Engineer: The target is an RNase H type-1 domain-containing protein from Trifolium, possibly just one domain of it.

Target sequence: MLVFWPRPSEDQVALNVDGSSYGNHGPAGYGGLIRNRQGLWISGFSGHINHADSLEAELLAIMHGLMLVWDYGYPNVSCISDCKNALRLIDLEPIFQPPKYIAIINAIQELISRDWNVSFVHTYREANQCADFMAKLGTKSMNNCFEIFTDIFLEPPTDLTSLLESDAEGTGYSRTNWTKARFCLGSCF

Starting nanobody, numbered sequentially along the chain: QVQLQQSGGGLVQAGGSLRLSCAASGRGFGSRSFGWFRQAPGKEREFVGGIDAGGSSPTYADSVRGRFTISRDDAKATVYLQMNSLKPEDTAVYYCATTRLSQLTDDEEFYAIWGQGTQVTVSS

Backbone model:
Amino acid sequence: MLVFWPRPSEDQVALNVDGSSYGNHGPAGYGGLIRNRQGLWISGFSGHINHADSLEAELLAIMHGLMLVWDYGYPNVSCISDCKNALRLIDLEPIFQPPKYIAIINAIQELISRDWNVSFVHTYREANQCADFMAKLGTKSMNNCFEIFTDIFLEPPTDLTSLLESDAEGTGYSRTNWTKARFCLGSCF
Amino acid sequence: QVQLQQSGGGLVQAGGSLRLSCAASGRGFGSRSFGWFRQAPGKEREFVGGIDAGGSSPTYADSVRGRFTISRDDAKATVYLQMNSLKPEDTAVYYCATTRLSQLTDDEEFYAIWGQGTQVTVSS
């Protein structure tokens, strides 16, 4: 099966986010990027946290990504994640929220509640490679002064250029373990 | 936070019709997808159909295609399940559910918010 970067609608920006972790409580990263419908870079971020699990990193990527889009003032955002569990957790009622993630979930819910339009899209990792790059850049970043920090990228990292062009051109990526497809808007053909 | 209040349902003769309603309270109705699920006694809960945030192309399980229609009314923040040509096999508790995803999915894991359930009973 081929999977593609999920383009935003004409009036949206696309926010791709991802988390990365070395093991269960090792160094972790979170990152993402903002692009218009043509795939042009608007901004990106890469963050490091000294000790986190993979789900915590995914949630931090959503939170920081939404904060960045909000700070730019875009009224319509499509937030794209490959983490099913993160996308489910952000909708949980307080009684069901795992204690470890309560603060991050509440921060994300507050961001969503603001006066803008946030939509969420699940994607496959093969179509989320730019965000994966940004998350891994954060995981590899070593700064002993802070437990957690975030860098903002006004220009794309040079090593990301070919992936950005691939997404913008509508390149399909192969999935090796195809099973019966789940329903998605983009797969209705 | 979003809450779902279901209404409709009840007892109907085979071949009859019912309309279920699912009213959402709270913000963000227009950016959400909604699914309808059902659970017959002693069976696993199954996807019946759903509607994406755009609302233009609802999708249905094979067992109900052509008999059931899903629609949404964004002004009323309400999703509907119109059930026609009902069969005894359609007897179940019906649930509406919603997800933050704008895209439609039949994967229950994405739905964190569920309505209370509505009994539908189709007699022979």
């Amino acid at each position: 099966m081929l999977v593609f970067w999920p383009r935003p609608s004409e009036d949206q920006v696309a926010l791709n986010v991802d988390g990365s972790s070395y093991g269960n409580h090792g160094p972790a990263g979170y990152g993402g990027l903002i692009r218009n419908r043509q795939g042009l870079w608007i901004s990106g971020f890469s963050g490091h946290i000294n000790h986190a699990d993979s789900l915590e990193a995914e949630l931090l990527a959503i939170m920081h990504g939404l904060m960045l889009v909000w700070d730019y003032g875009y009224p319509n955002v499509s937030c794209i994640s490959d983490c099913k569990n993160a996308l489910r957790l952000i909708d949980l009622e307080p009684i069901f929220q795992p204690p470890k993630y309560i603060a991050i979930i509440n921060a994300i819910q507050e961001l969503i509640s603001r006066d803008w339009n946030v939509s969420f899209v699940h994607t496959y990792r093969e179509a989320n490679q730019c965000a994966d790059f940004m998350a891994k850049l954060g995981t590899k970043s070593m700064n002993n002064c802070f437990e957690i920090f975030t860098d903002i990228f006004l220009e794309p990292p040079t090593d990301l250029t070919s992936l950005l062009e691939s997404d913008a051109e509508g390149t399909g990526y192969s999935r090796t373990n195809w099973t019966k497809a789940r329903f998605c808007l983009g797969s209705c053909f | 936070q979003v809450q779902l209040q279901q209404s409709g349902g009840g007892l109907v003769q085979a071949g009859g019709s019912l309309r279920l309603s699912c009213a959402a309270s709270g913000r963000g109705f227009g950016s959400r997808s909604f699914g309808w699920f059902r659970q017959a006694p002693g069976k696993e809960r199954e996807f019946v159909g759903g509607i994406d945030a755009g609302g233009s192309s609802p999708t249905y399980a094979d067992s109900v295609r052509g008999r059931f229609t899903i629609s949404r009314d964004d002004a009323k923040a309400t999703v509907y399940l119109q059930m026609n040509s009902l069969k005894p096999e359609d007897t179940a508790v019906y649930y509406c559910a919603t997800t933050r995803l704008s895209q439609l999915t039949d994967d229950e894991e994405f739905y964190a918010i569920w309505g209370q359930g509505t009994q539908v009973t189709v007699s022979s």

Where is the site?

Analyst: It spans the target's helical Lys84, Leu87, Arg88 and Ile90, the adjoining Asp91, and a strand running from Asn117 to His122. All structures and binding effects here are computed estimates, untested by experiment.

Engineer: True or false: the P58I mutant and the starting design bind about equally.

Analyst: False; it is predicted to bind better and becomes the incumbent. Neither proline nor isoleucine at this CDR2 position steadily touches the target, so contacts don't explain the gain.

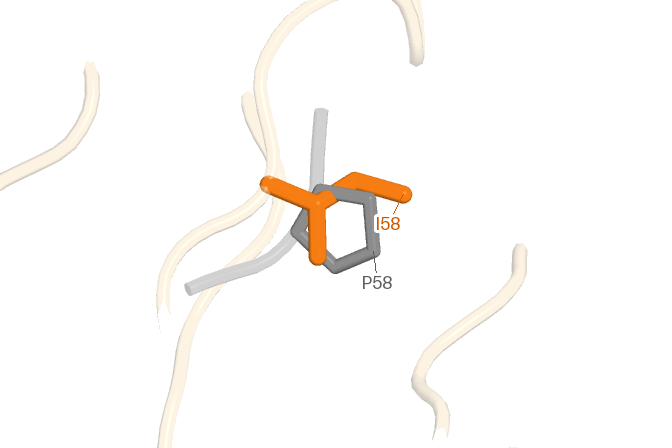
P58I, with the old side chain gray and the new one orange; target residues, blue in these close-ups, are too distant to appear. The close-ups each come from a single predicted structure, whose polar contacts are dashed; only those that persist from model to model count as bonds in the text.

Engineer: Does G54Y gain or lose affinity against the incumbent?

Analyst: Neither, by prediction. Gly54 in CDR2 has no lasting contact, and tyrosine only grazes the target's Gln12 and Ser119, apparently too lightly to matter.

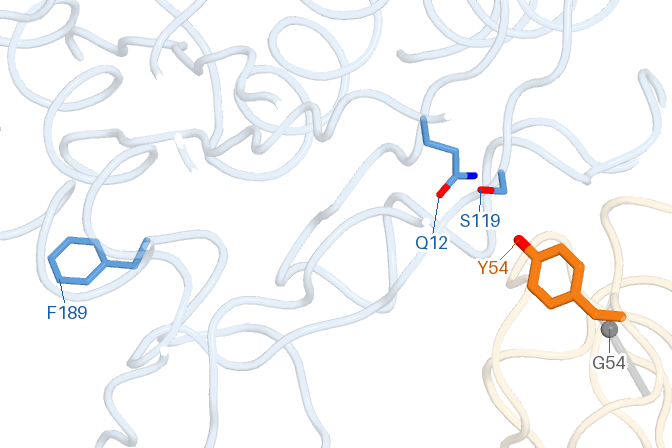
G54Y with target Gln12, Ser119 and Phe189.

Engineer: Should I prioritize L104Q with D107F, both in CDR3?

Analyst: No; predicted binding falls sharply. Position 104 makes no steady contact either way, while Phe107 forfeits aspartate's salt bridge to target Lys84. The binder's Ser102 also loses a hydrogen bond to Phe120, and its Gln103 leaves Val121. That loosened hold on the strand may matter, but neither substitution can be singled out.

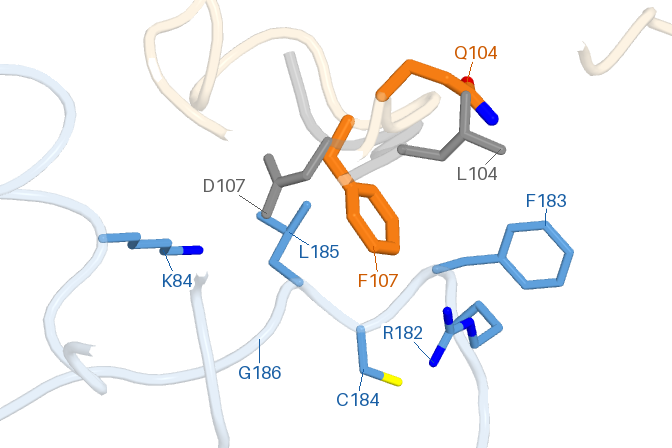
L104Q and D107F with target Lys84 and Arg182 through Gly186.

Engineer: Estimate whether L101V improves, impairs or maintains binding.

Analyst: It likely maintains it. Leu101 in CDR3 rests against the target's Leu87, Phe120, Val121 and His122. The shorter valine keeps only Leu87 and the pose shifts, perhaps compensating. Leucine stays.

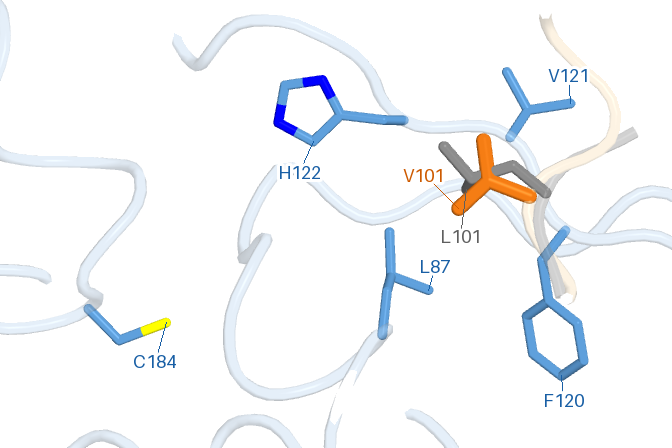
L101V with target Leu87, Phe120, Val121 and His122.

Engineer: True or false: combining G54S and R100V leaves binding about equal.

Analyst: False; predicted binding improves, and both enter the incumbent. Ser54, like glycine, makes no steady contact. In CDR3, Arg100 lies against the target's Ile90, Asp91, Ile112 and Phe120, with a salt bridge to Asp91. Valine gives up that bridge, keeps the backbone hydrogen bond to Asp91, and nestles against Leu87 and Phe120. A nonpolar side chain plausibly suits this greasy patch, though the credit belongs to the pair.

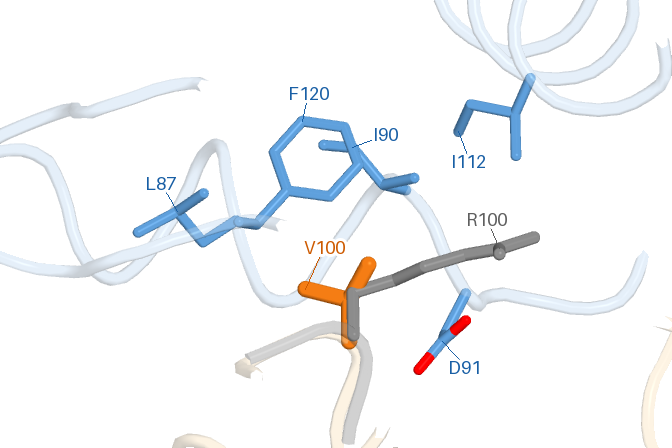
R100V with target Leu87, Ile90, Asp91, Ile112 and Phe120.

Engineer: Does V100L gain or lose affinity?

Analyst: The model indicates neither. Leucine keeps valine's contacts and adds packing against the target's Ile90 and Asp91, while the binder's Tyr111 gains a backbone hydrogen bond to Arg88. These extras bring no evident advantage, so valine stays.

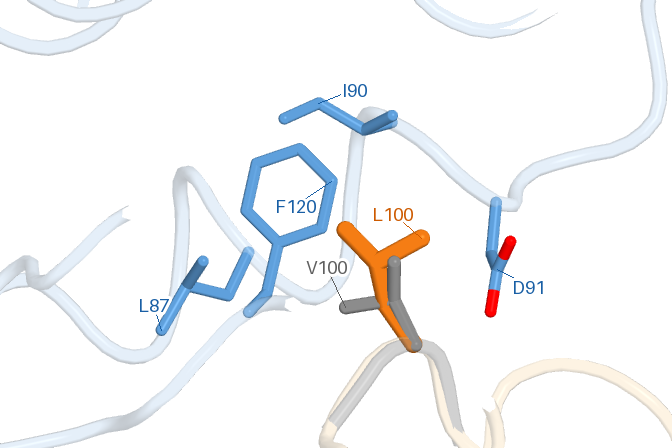
V100L with target Leu87, Ile90, Asp91 and Phe120.

Engineer: Should I prioritize S31A with T99Y?

Analyst: No; binding is expected to fall. In CDR1, Ala31 meets target Ser119 as serine does. In CDR3, Thr99 brushes Asp91, and tyrosine brushes Phe183 too. The binder's Leu101 and Phe110 lose His122, and its Asp107 loses the Lys84 bridge. The bulky ring may disturb the loop, but its effect isn't isolated.

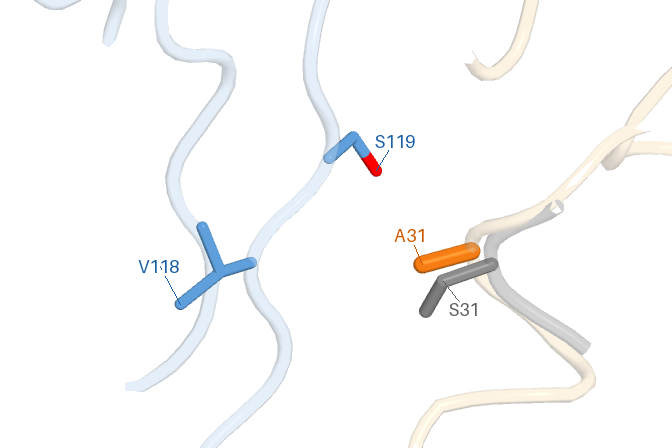
S31A with target Val118 and Ser119.

Engineer: What is your estimate for S102K?

Analyst: It likely maintains binding. Ser102 in CDR3 pairs backbone to backbone with target Phe120 and also hydrogen-bonds there through its side chain. Lysine keeps the backbone pairing, trading the side-chain bond for one to Gln12 and contact with Ser119 and Val121. The exchange looks even, and serine stays.

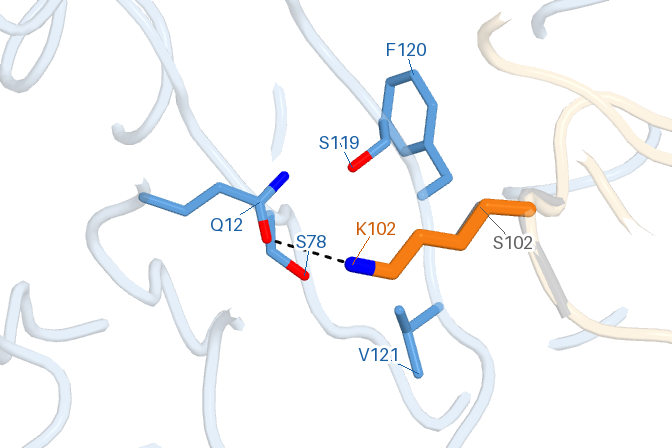
S102K with target Gln12, Ser119, Phe120 and Val121.

Engineer: True or false: R32Y binds about as well as the incumbent.

Analyst: False; it is predicted to bind far worse. Arg32 in CDR1 forms a salt bridge with target Asp91. Tyrosine touches and hydrogen-bonds to that aspartate but lacks the charge. The pose shifts: the binder's Arg27 loses its bond to the Arg114 backbone, and Val100 gains Ile90 but loses Leu87 and its backbone bond to Asp91. The charge pair seems to anchor the binder.

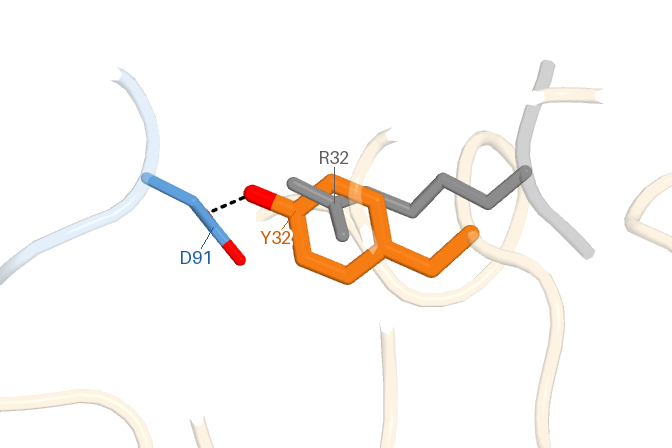
R32Y with target Asp91.

Engineer: Does T99I gain or lose affinity?

Analyst: It loses heavily in the prediction. Both residues merely skim target Asp91, and the binder's Val100 even gains Ile90, so contacts don't explain it. Threonine may help shape CDR3, which would also fit the tyrosine mutant.

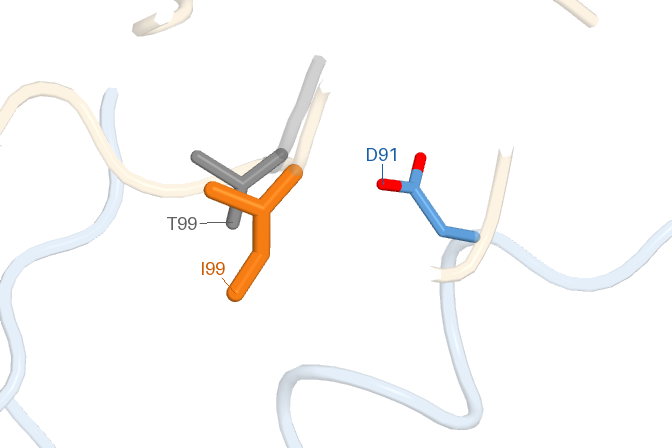
T99I with target Asp91.

Engineer: Should I prioritize S102L with Q103H?

Analyst: No; modelled binding drops. Leu102 keeps the backbone pairing with target Phe120 and touches Ser119, but lacks serine's side-chain bond. His103 keeps Val121 and reaches Leu185 and Gly186, yet loses glutamine's contact with His122 and hydrogen bond to its backbone. The binder's Arg27 also releases Arg114. Added packing apparently fails to replace these polar links, though the substitutions aren't separated.

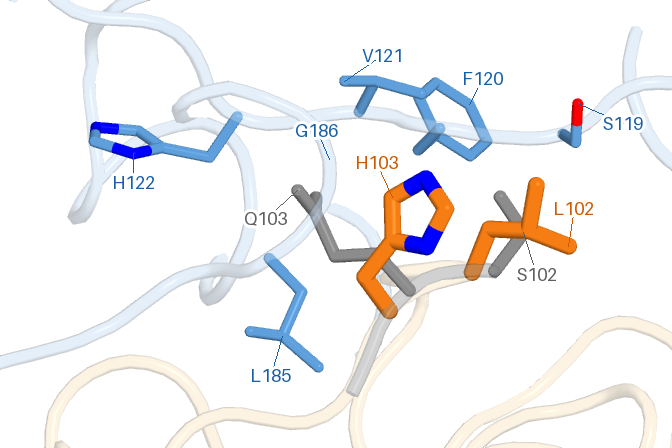
S102L and Q103H with target Ser119 through His122, Leu185 and Gly186.

Engineer: Estimate the effect of D107Y.

Analyst: Binding likely holds, and the incumbent is unchanged. The salt bridge to target Lys84 disappears, and tyrosine finds no steady partner. The binder's Glu109 and Phe110 settle against Arg88, possibly compensating, while Val100 swaps Leu87 for Ile90. Losing this bridge therefore seems insufficient to explain the L104Q and D107F result.

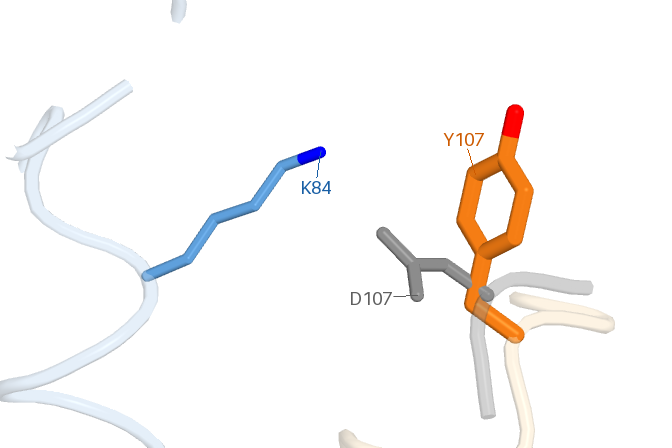
D107Y with target Lys84.

Engineer: True or false: V100N and the incumbent bind about equally.

Analyst: True, as modelled, so valine remains. Asparagine retains target Phe120 and the backbone bond to Asp91, and replaces packing against Leu87 with a hydrogen bond to its backbone. The binder's Ile113 loses Asp91. Position 100 apparently needn't be nonpolar after all.

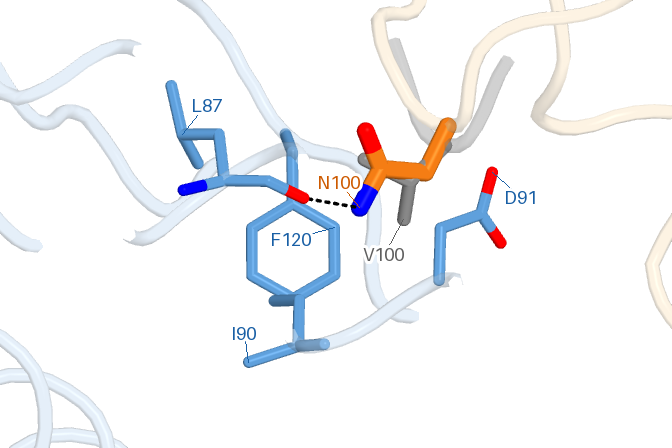
V100N with target Leu87, Ile90, Asp91 and Phe120.

Engineer: Does F110W gain or lose affinity?

Analyst: It gains predicted affinity and becomes the incumbent. Phe110 in CDR3 sits against the target's Lys84, Leu87 and His122; tryptophan keeps these and reaches Arg88. The binder's Val100 adds Ile90 and Asp91, while Leu101 loses Phe120. The broader ring probably covers the helix better, including the long carbon stretches of lysine and arginine.

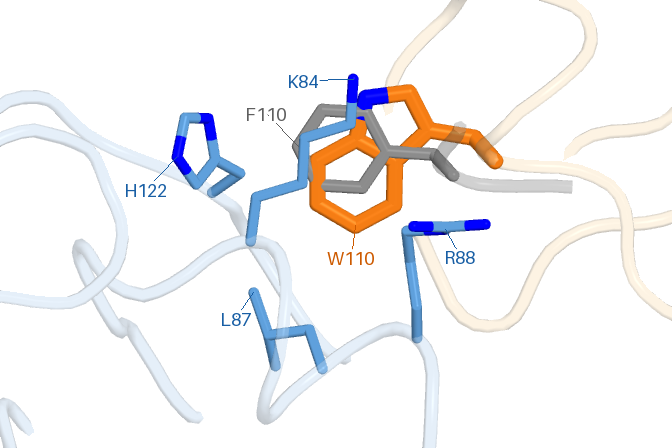
F110W with target Lys84, Leu87, Arg88 and His122.

Engineer: Should I prioritize R32L with D107L?

Analyst: No; predicted binding is far worse, and the pose is too uncertain to read contacts from. Leucines cannot form the salt bridges to target Asp91 and Lys84. The earlier single mutants make losing Arg32 the likelier cause, without proving it.

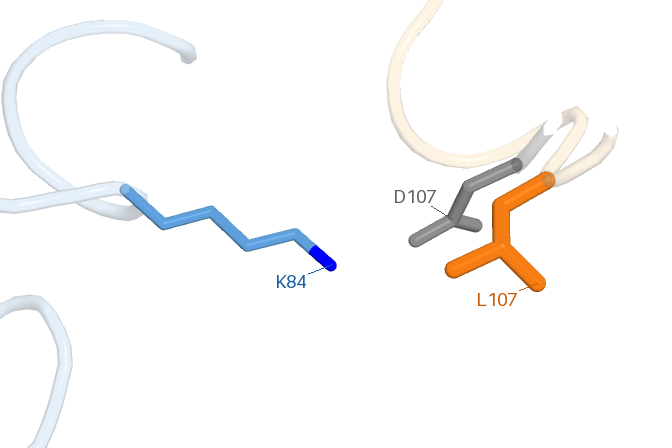
D107L with target Lys84, the mutant overlaid on the earlier design's pose.

Engineer: Which design is best overall?

Analyst: The one carrying G54S, P58I, R100V and F110W. It is predicted to bind far better than the start, with a confidently modelled interface.

Final sequence: QVQLQQSGGGLVQAGGSLRLSCAASGRGFGSRSFGWFRQAPGKEREFVGGIDASGSSITYADSVRGRFTISRDDAKATVYLQMNSLKPEDTAVYYCATTVLSQLTDDEEWYAIWGQGTQVTVSS

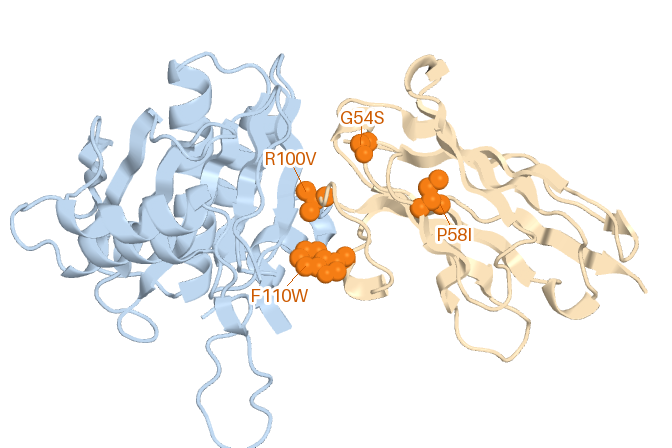
The final complex, target pale blue and binder pale orange, with side chains that differ from the start as orange spheres.

Engineer: What does this target want from a binder?

Analyst: The predictions favor Arg32's positive charge against target Asp91, and a broad aromatic, Trp110, across Lys84, Leu87, Arg88 and His122. Binder position 100 accepts valine, leucine or asparagine beside Phe120, each keeping the backbone bond to Asp91. Along the target's strand, they favor backbone pairing from position 102, whether serine or lysine, and retaining Gln103's bond to His122. Isoleucine is preferred to proline at 58, for unclear reasons.

The binder's Asp107 and Glu109 both pair with Lys84, though Asp107 looks replaceable. The predictions argue against removing Arg32's charge, putting larger hydrophobic residues at Thr99, or trading the hydrogen bonds along the strand for packing alone.